Engineer: The target is a nuclear transport factor 2 family protein from the Terrabacteria group, possibly one domain of it: MTAEEMRDCIRQAAQACREKDAIAFSRLFLPDAEVVLSNGACLVGRAEIARVTAAYFERCGEIAIAIHHIVVEGNSAVVEWSWQEGTLTENAIAIDFRSGAIAAWREYRR

The starting design is an 89-residue minibinder: MEKIIEEFKKAGFKVENYSPDGNMVDIYLDGVIFIIKNVKKDDPELDEEQEFKLIAIVDTDDKLDEKRGNAKTLKEVIEKAKEFVKERQ

In silico complex, binder last:
């Protein structure tokens, strides 16, 4: 993937979250992708990512996201974004890409 | 939510997750994942009218798909979930 394709993928992930579209979000991931949430929980596989995301979107309020930085190096990126759902949280997300899609997504929340 | 889980198991679903604060349960049948939300949170009788939301998720090789639905009774939830699985085959 080019750097701009990686940036576009990350922007699409943010937009899917704003729209609470768990399928659009999860389709950005490889079938065998892994997610590590800020609480340490690990989601293995795109179907599991979709399940957890869809369940979360059914519980949460409106989501606003402001992307501050996207740093791309090789086939990896780090995004810094603010997530607002009533309360505001600051997040760093380490992302590895493989075969044109997300292979790993690791969240760090402050 | 105990009766809901019991009825899903009797109907042949695998039940793995329960979220008491969200009143949701995940059920599985033949490679389809269902998220069932009971809006009213009471343990309903099989044909008691309530509000249920159903989200079906399937991921087969290269294709992740979703279908959403609503149901008034636990019986209808079970029927719709089984119908979705059957139509997918």
């Amino acid at each position: 993937m080019t750097a701009e394709e990686m940036r576009d993928c990350i922007r699409q992930a943010a937009q899917a979250c704003r729209e609470k579209d768990a399928i659009a979000f999860s389709r950005l991931f490889l079938p065998d992708a892994e997610v590590v949430l800020s609480n340490g929980a690990c989601l293995v596989g795109r179907a599991e990512i979709a399940r957890v995301t869809a369940a979360y979107f059914e519980r949460c309020g409106e989501i606003a996201i402001a992307i501050h930085h996207i740093v791309v190096e090789g086939n990896s990126a780090v995004v810094e974004w603010s997530w607002q759902e009533g309360t505001l949280t600051e997040n760093a997300i380490a992302i590895d890409f493989r075969s044109g899609a997300i292979a790993a997504w690791r969240e760090y929340r402050r | 939510m105990e009766k809901i889980i019991e009825e899903f198991k009797k109907a042949g679903f695998k039940v793995e997750n329960y979220s008491p604060d969200g009143n949701m349960v995940d059920i599985y049948l033949d490679g389809v994942i269902f998220i069932i939300k009971n809006v009213k949170k009471d343990d309903p009788e099989l044909d008691e009218e309530q509000e249920f939301k159903l989200i079906a998720i399937v991921d087969t090789d290269d294709k992740l798909d979703e279908k959403r639905g609503n149901a008034k009774t636990l019986k209808e939830v079970i029927e719709k979930a089984k119908e979705f699985v059957k139509e997918r085959q």

How does it sit?

Analyst: All structures and binding outcomes here are predictions from a modelled interface, not measurements. The binder lays its strands across the target's helices. Its Ile33, Ile35 and Ile57 cover target Ala47, Ala50, Arg51, Ala54 and Ala55, while its Leu64 nestles among target Ile23, Ser26, Arg27, Arg46 and Ala50. Salt bridges join binder Asp26, Asp59 and Asp65 to target Arg51, Arg46 and Arg27 respectively, and binder Lys53 and Arg68 to target Glu58.

Engineer: What do Ile55Leu and Asp59Pro do in the binder's third strand?

Analyst: This candidate is expected to be a much weaker binder. Ile55 rests against target Glu58 and Asp59 pairs with target Arg46; after the substitutions, no reliable pose emerges. Proline removes the charge and may distort the strand, though its effect can't be separated from the leucine's.

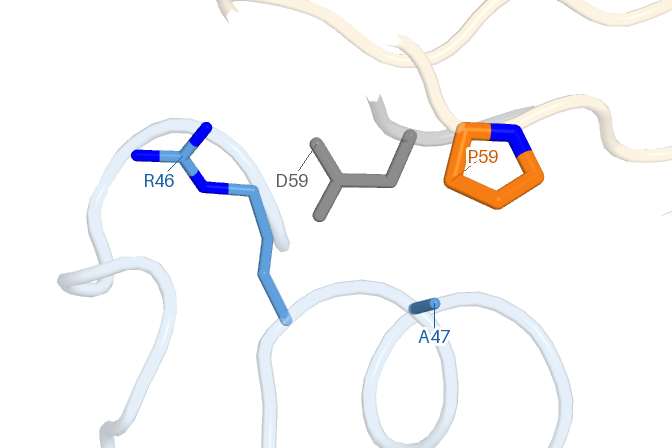
Asp59Pro beside target Arg46 and Ala47, with the old side chain gray, the new one orange and target residues blue. These views use one predicted model apiece and draw its polar contacts as dashes; the text follows the consensus of the predictions, so the two can differ.

Engineer: And the loop substitutions Asp30Pro and Val32Asn?

Analyst: The result is expected to be a stronger binder and becomes the incumbent. Neither old residue holds a steady contact, nor does Pro30, and Asn32 only grazes target Ala47 and Arg51. Elsewhere, binder Tyr28 and Phe34 replace Asp26 and Ile33 in packing against target Arg51, and binder Asp21 and Asp26 now pair with target Arg59. The pair may reshape the turn and so reposition its neighbours.

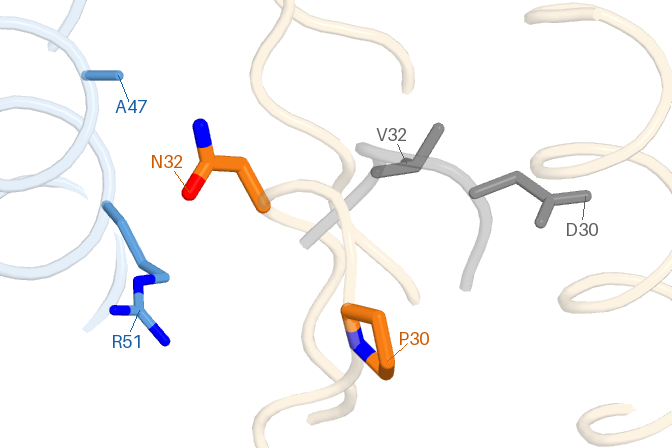
Val32Asn and Asp30Pro near target Ala47 and Arg51, with the old binder laid onto the new pose.

Engineer: Keeping those, what about Asp21Phe with Asp26Met?

Analyst: That is expected to be a much weaker binder than the incumbent. Both loop aspartates form salt bridges with target Arg59, which neither hydrophobic replacement can do. That loss may be why the candidate has no convincing placement.

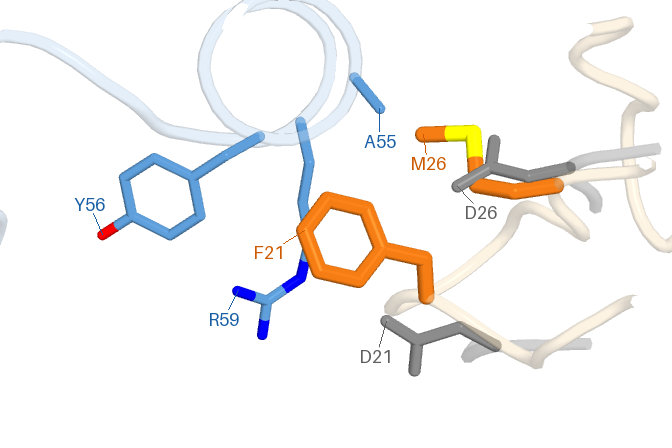
Asp21Phe and Asp26Met with target Ala55, Tyr56 and Arg59.

Engineer: How about Tyr28Thr in the first strand and Lys53Phe in the third?

Analyst: A much weaker binder is expected. Thr28 hydrogen-bonds to target Arg51 where the tyrosine packed, and Phe53 merely brushes target Glu58 where lysine made a salt bridge. Binder Asp21 also loses its bridge to target Arg59, so poorer charge pairing is a plausible cause.

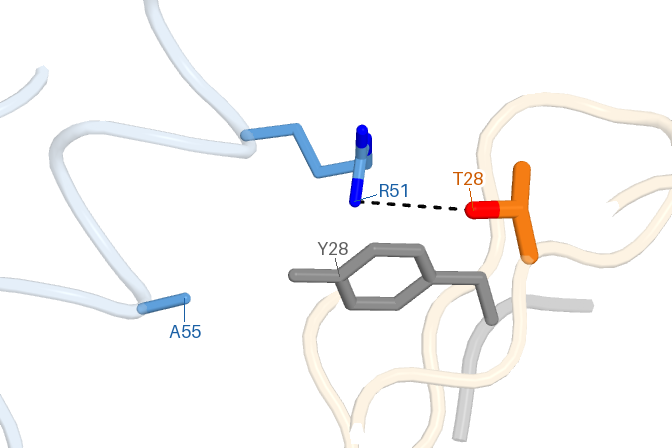
Tyr28Thr with target Arg51 and Ala55.

Engineer: What follows from Asp62Val and Leu64Val?

Analyst: This is expected to be a far weaker binder. Loop residue 62 loses only a faint contact with target Arg46. In the fourth strand, Val64 keeps the backbone hydrogen bond to target Arg27 but no longer reaches target Ser26, Arg46 or Ala50. Valine seems too short to fill leucine's niche.

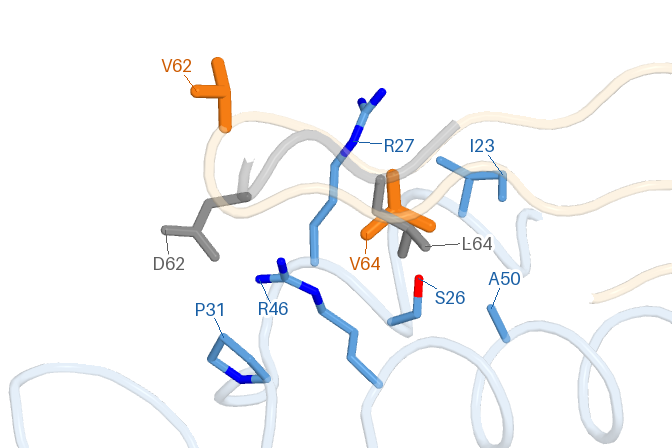
Leu64Val and Asp62Val with target Ile23, Ser26, Arg27, Pro31, Arg46 and Ala50.

Engineer: And Asp21Ser together with Ile57Leu?

Analyst: The pair is expected to make a much weaker binder. Ser21 trades a salt bridge with target Arg59 for a hydrogen bond. On the third strand, Leu57 still meets target Ala50 and Arg51 but loses Ala47. Isoleucine's branching may suit both the strand and this flat surface better.

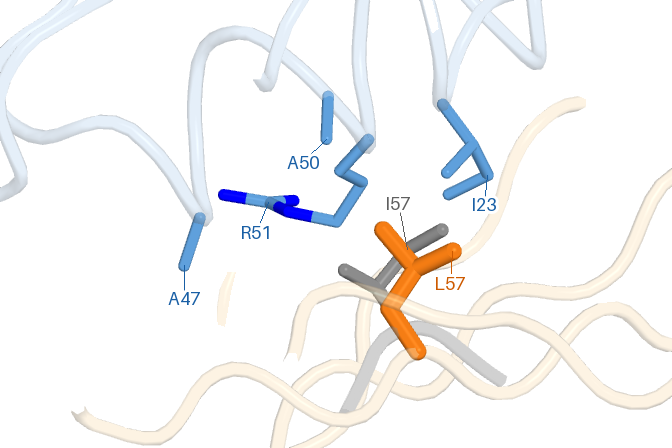
Ile57Leu among target Ile23, Ala47, Ala50 and Arg51.

Engineer: What about Asp21Phe with Phe34Val in the second strand?

Analyst: This candidate is expected to be a stronger binder, and it takes over as incumbent. Residue 21 leaves target Arg59 for a hydrophobic patch of target Leu37, Val52 and Tyr56, a natural home for an aromatic ring. Val34 stays against target Arg51 and Ala55 but gives up Ala54. Binder Glu16 gains a salt bridge to target Arg51, and binder Pro20 gains a backbone hydrogen bond to target Asn39 and packing against Val52. Since Phe21 fares poorly alongside Met26, its benefit probably depends on the smaller residue 34, the retained Asp26, or both.

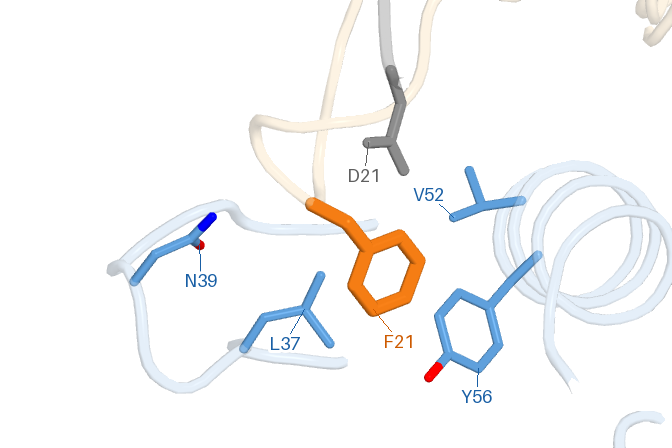
Asp21Phe with target Leu37, Asn39, Val52 and Tyr56, the old binder overlaid on the new pose.

Engineer: With those carried forward too, what do Asp26Met and Asp65Glu give?

Analyst: They are expected to give a much weaker binder. Residue 26 abandons its salt bridge with target Arg59 and lies against target Arg51, while the new contacts of binder Glu16 and Pro20 disappear. Residue 65 skims target Ile23 either way, which makes Met26 the likelier cause.

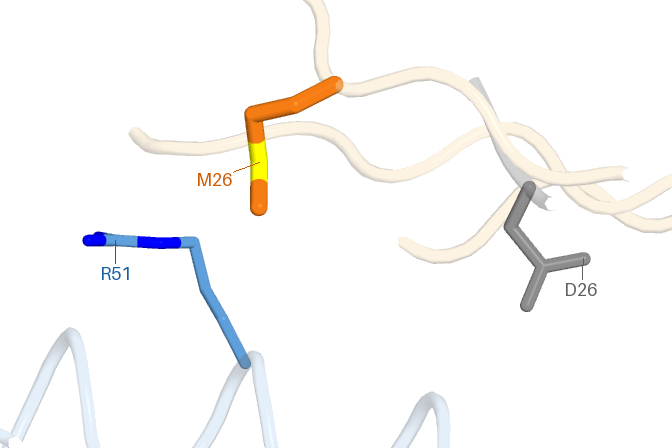
Asp26Met beside target Arg51, with the old binder placed on the new pose.

Engineer: And Asp26Asn with the reversion Asn32Val?

Analyst: A far weaker binder is expected here too. Asn26 moves from target Arg59 to Arg51, and Val32 has no steady partner. The pose shifts, undoing the same Glu16 and Pro20 contacts. Asparagine is about aspartate's size, so charge may be what matters, though the reversion could contribute.

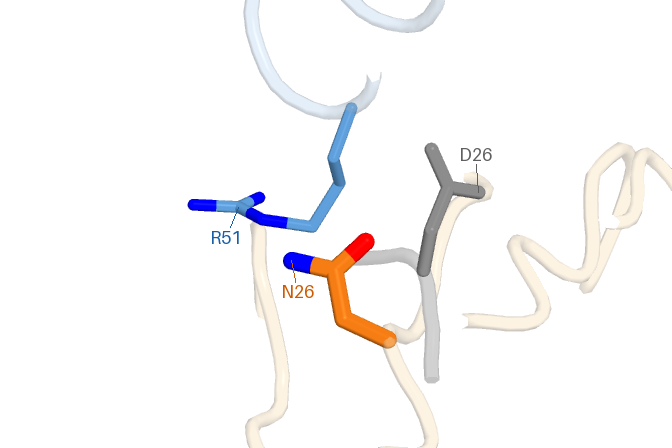
Asp26Asn beside target Arg51, with the old binder superimposed on the new pose.

Engineer: How does Phe21Gln with Ile57Lys fare?

Analyst: It is expected to be a much weaker binder, with no dependable pose. Phe21 covers the patch around target Val52, and Ile57 covers target Ala47, Ala50 and Arg51. Both replacements are polar, and lysine would probably put positive charge near that arginine.

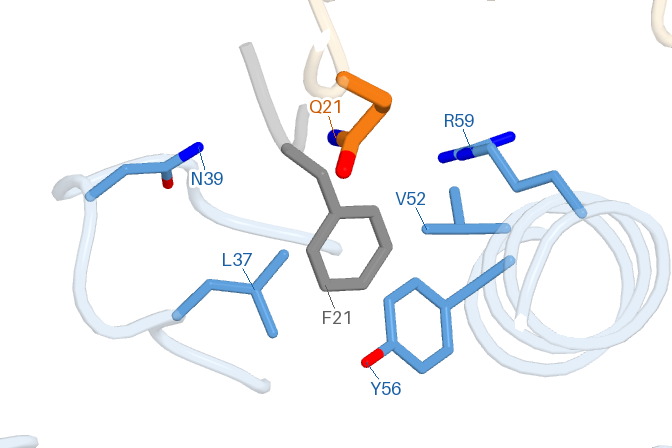
Phe21Gln with target Leu37, Asn39, Val52, Tyr56 and Arg59.

Engineer: What of Phe21Leu and Asp26Phe?

Analyst: That candidate is also expected to be a far weaker binder. Its placement is uncertain, so there are no new contacts to read. Leucine may cover target Leu37, Val52 and Tyr56 less well than the ring, and Phe26 cannot form the salt bridge to target Arg59.

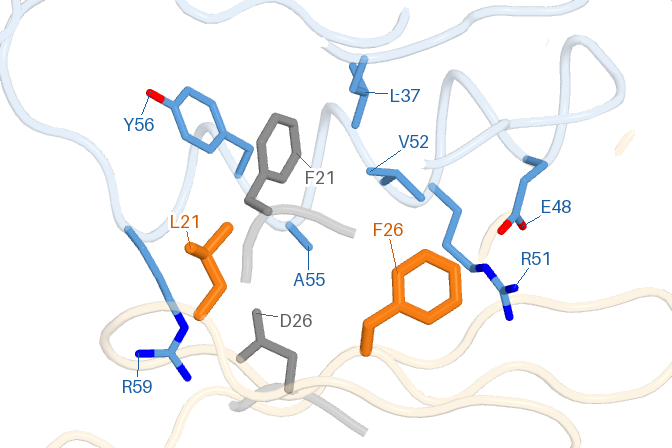
Phe21Leu and Asp26Phe laid onto the incumbent's pose, near target Leu37, Val52, Tyr56 and Arg59.

Engineer: And Tyr28Asn plus Leu64Thr?

Analyst: Together they are expected to yield a much weaker binder. Tyr28 leans on target Arg51 and Leu64 fills the niche by target Ile23 and Arg27. With smaller polar residues at both sites, no clear pose remains, plausibly because too much packing surface is lost.

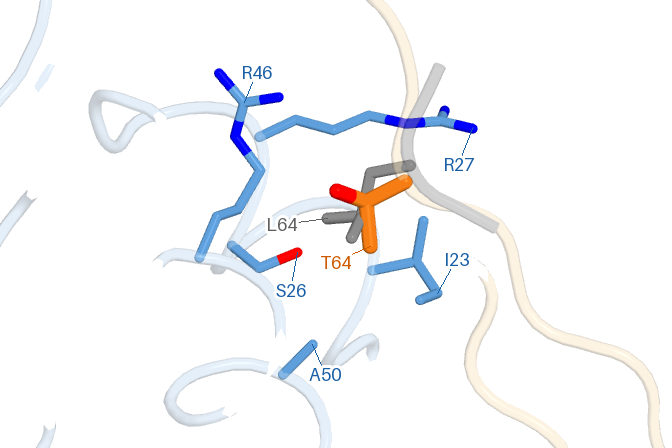
Leu64Thr with target Ile23, Ser26, Arg27, Arg46 and Ala50.

Engineer: What happens with Asp26Phe and Lys37Phe?

Analyst: The expectation is a much weaker binder, without a settled pose. Both original residues hold target Arg59, Asp26 by a salt bridge and Lys37 by a backbone hydrogen bond. Phenylalanine could in principle keep a backbone bond, but the acid is gone and two rings may crowd the site.

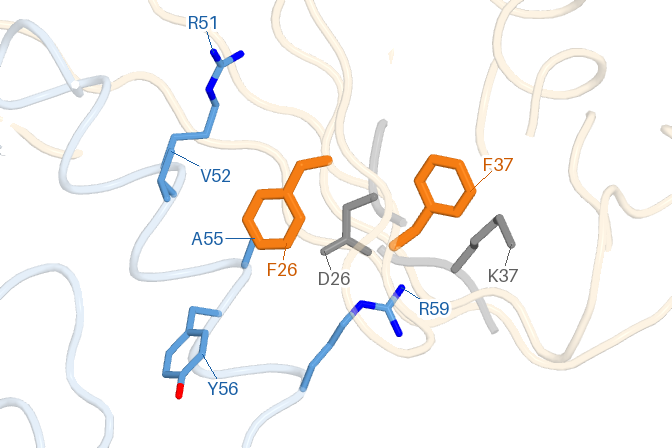
Asp26Phe and Lys37Phe laid onto the incumbent's pose, with target Arg51, Val52, Ala55, Tyr56 and Arg59.

Engineer: How about Asn32Ser with Arg68Trp in the fourth strand?

Analyst: This one is expected to be a far weaker binder, and it can't be placed reliably. Asn32 touches target Ala47 and Arg51 only lightly, whereas Arg68 pairs with target Glu58. Tryptophan cannot replace that charge, and serine may alter the turn.

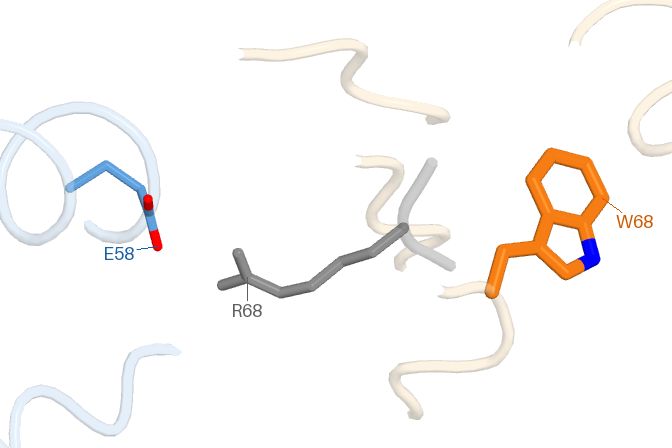
Arg68Trp beside target Glu58.

Engineer: And Tyr28Lys with Ile33Tyr?

Analyst: They are expected to produce a much weaker binder. Residue 28 stops packing against target Arg51 and hardly reaches target Glu48. Tyr33 spreads over target Ala47, Glu48 and Arg51, but without Ile33's backbone hydrogen bond to that arginine. The pose shifts and binder Glu16 and Pro20 lose their contacts, which a new bridge from binder Lys37 to target Glu58 apparently cannot offset.

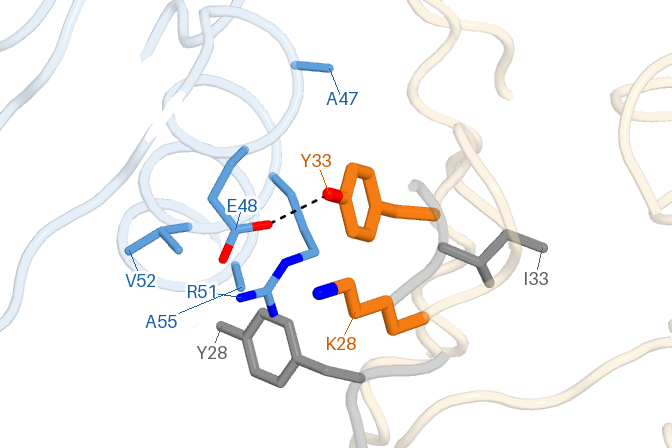
Ile33Tyr and Tyr28Lys with target Ala47, Glu48, Arg51, Val52 and Ala55.

Engineer: What do Asn32Asp and Asp59Pro do?

Analyst: The candidate is expected to be a much weaker binder. Asp32 brings negative charge close to target Glu48, where asparagine was neutral. Pro59 rests on target Ala47 instead of pairing with target Arg46, and binder Leu64 loses its packing against target Arg27. Added repulsion and lost attraction probably both count.

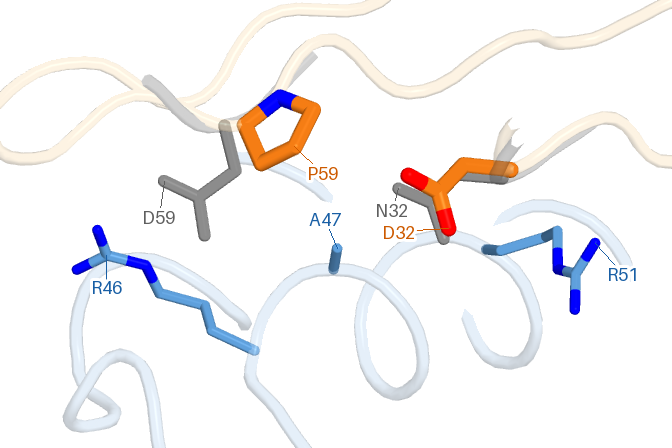
Asn32Asp and Asp59Pro with target Arg46, Ala47 and Arg51.

Engineer: And Asn32Gly with Val34Ile?

Analyst: A much weaker binder is expected, with no trustworthy pose. Val34 sits against target Arg51 and Ala55, and Asn32 makes only glancing contact, which hardly explains so large a drop. Glycine may loosen the turn, or isoleucine may be too bulky here.

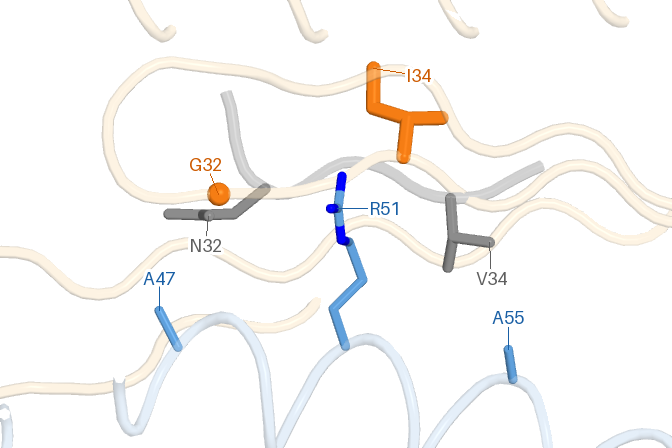
Val34Ile and Asn32Gly laid onto the incumbent's pose, with target Ala47, Arg51 and Ala55.

Engineer: What about Tyr28His and Glu66Phe?

Analyst: That is expected to be a far weaker binder. His28 keeps the packing against target Arg51 and adds a hydrogen bond, while Phe66 extends from target Ile23 to Ala22 and Ala54. However, binder Ile33 loses its backbone bond to target Arg51, and binder Leu64 comes off target Ile23. The added contacts may displace more useful ones.

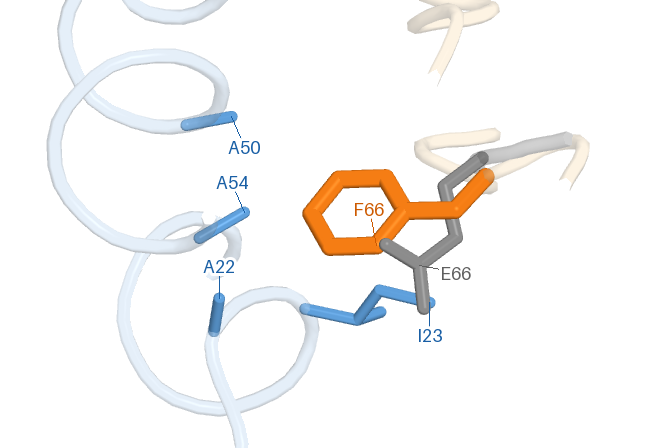
Glu66Phe with target Ala22, Ile23, Ala50 and Ala54.

Engineer: And Leu29Phe with Arg68Phe?

Analyst: This pair is expected to make a much weaker binder, and its pose is unresolved. Leu29 has a backbone hydrogen bond to target Arg51, which a bulkier side chain might disturb. Phe68, like tryptophan, cannot keep the salt bridge to target Glu58.

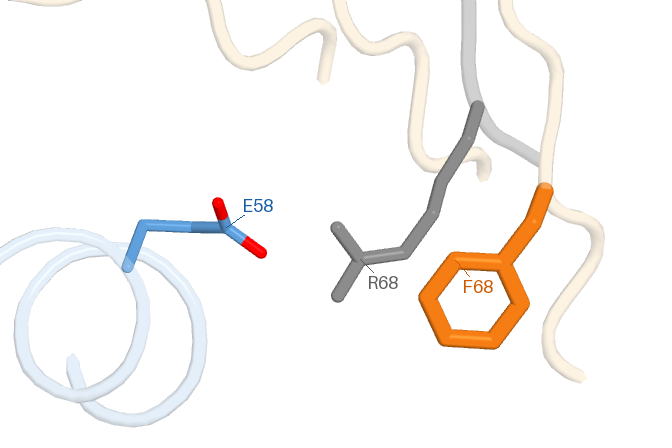
Arg68Phe beside target Glu58.

Engineer: Which design comes out best overall?

Analyst: The incumbent carrying Asp21Phe, Asp30Pro, Val32Asn and Phe34Val. It is expected to be a much stronger binder than the start, with a confidently predicted interface. Its sequence is: MEKIIEEFKKAGFKVENYSPFGNMVDIYLPGNIVIIKNVKKDDPELDEEQEFKLIAIVDTDDKLDEKRGNAKTLKEVIEKAKEFVKERQ

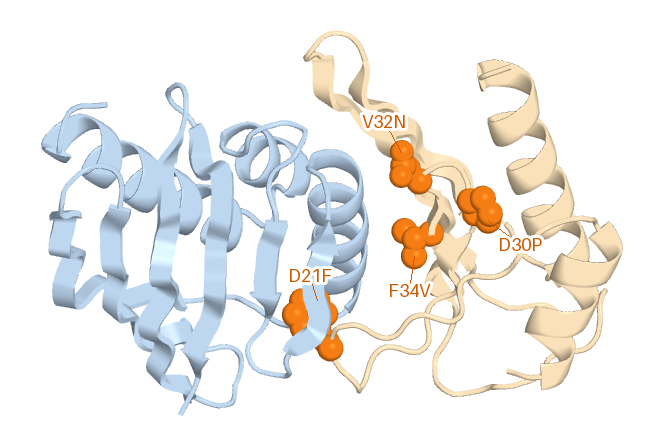
The final complex, with the target pale blue, the binder pale orange and the side chains from Asp21Phe, Asp30Pro, Val32Asn and Phe34Val as orange spheres.

Engineer: So what does this target want from a binder?

Analyst: The substitutions all come in pairs, so single-position preferences are inferences. The predictions favor branched hydrophobic side chains at binder positions 34, 36, 55 and 57 over the target's alanine-rich helix. They also favor leucine at 64 in the niche by target Ile23 and, with Val34 and Asp26 present, phenylalanine at 21 on target Leu37, Val52 and Tyr56.

Target Arg51 is the hub, held by binder Glu16, Tyr28 and the backbones of Leu29 and Ile33, beside the turn containing Pro30 and Asn32. Around it, the predictions favor complementary charges: binder Asp26 for target Arg59, binder Asp59 and Asp62 for target Arg46, and binder Lys53 and Arg68 for target Glu58.

On the binder, they argue against removing those charges, shortening Leu64, replacing Tyr28, making 21 or 57 polar in this design, or putting an acid at 32. Extra aromatic bulk is not expected to help where it costs an existing salt bridge or backbone hydrogen bond.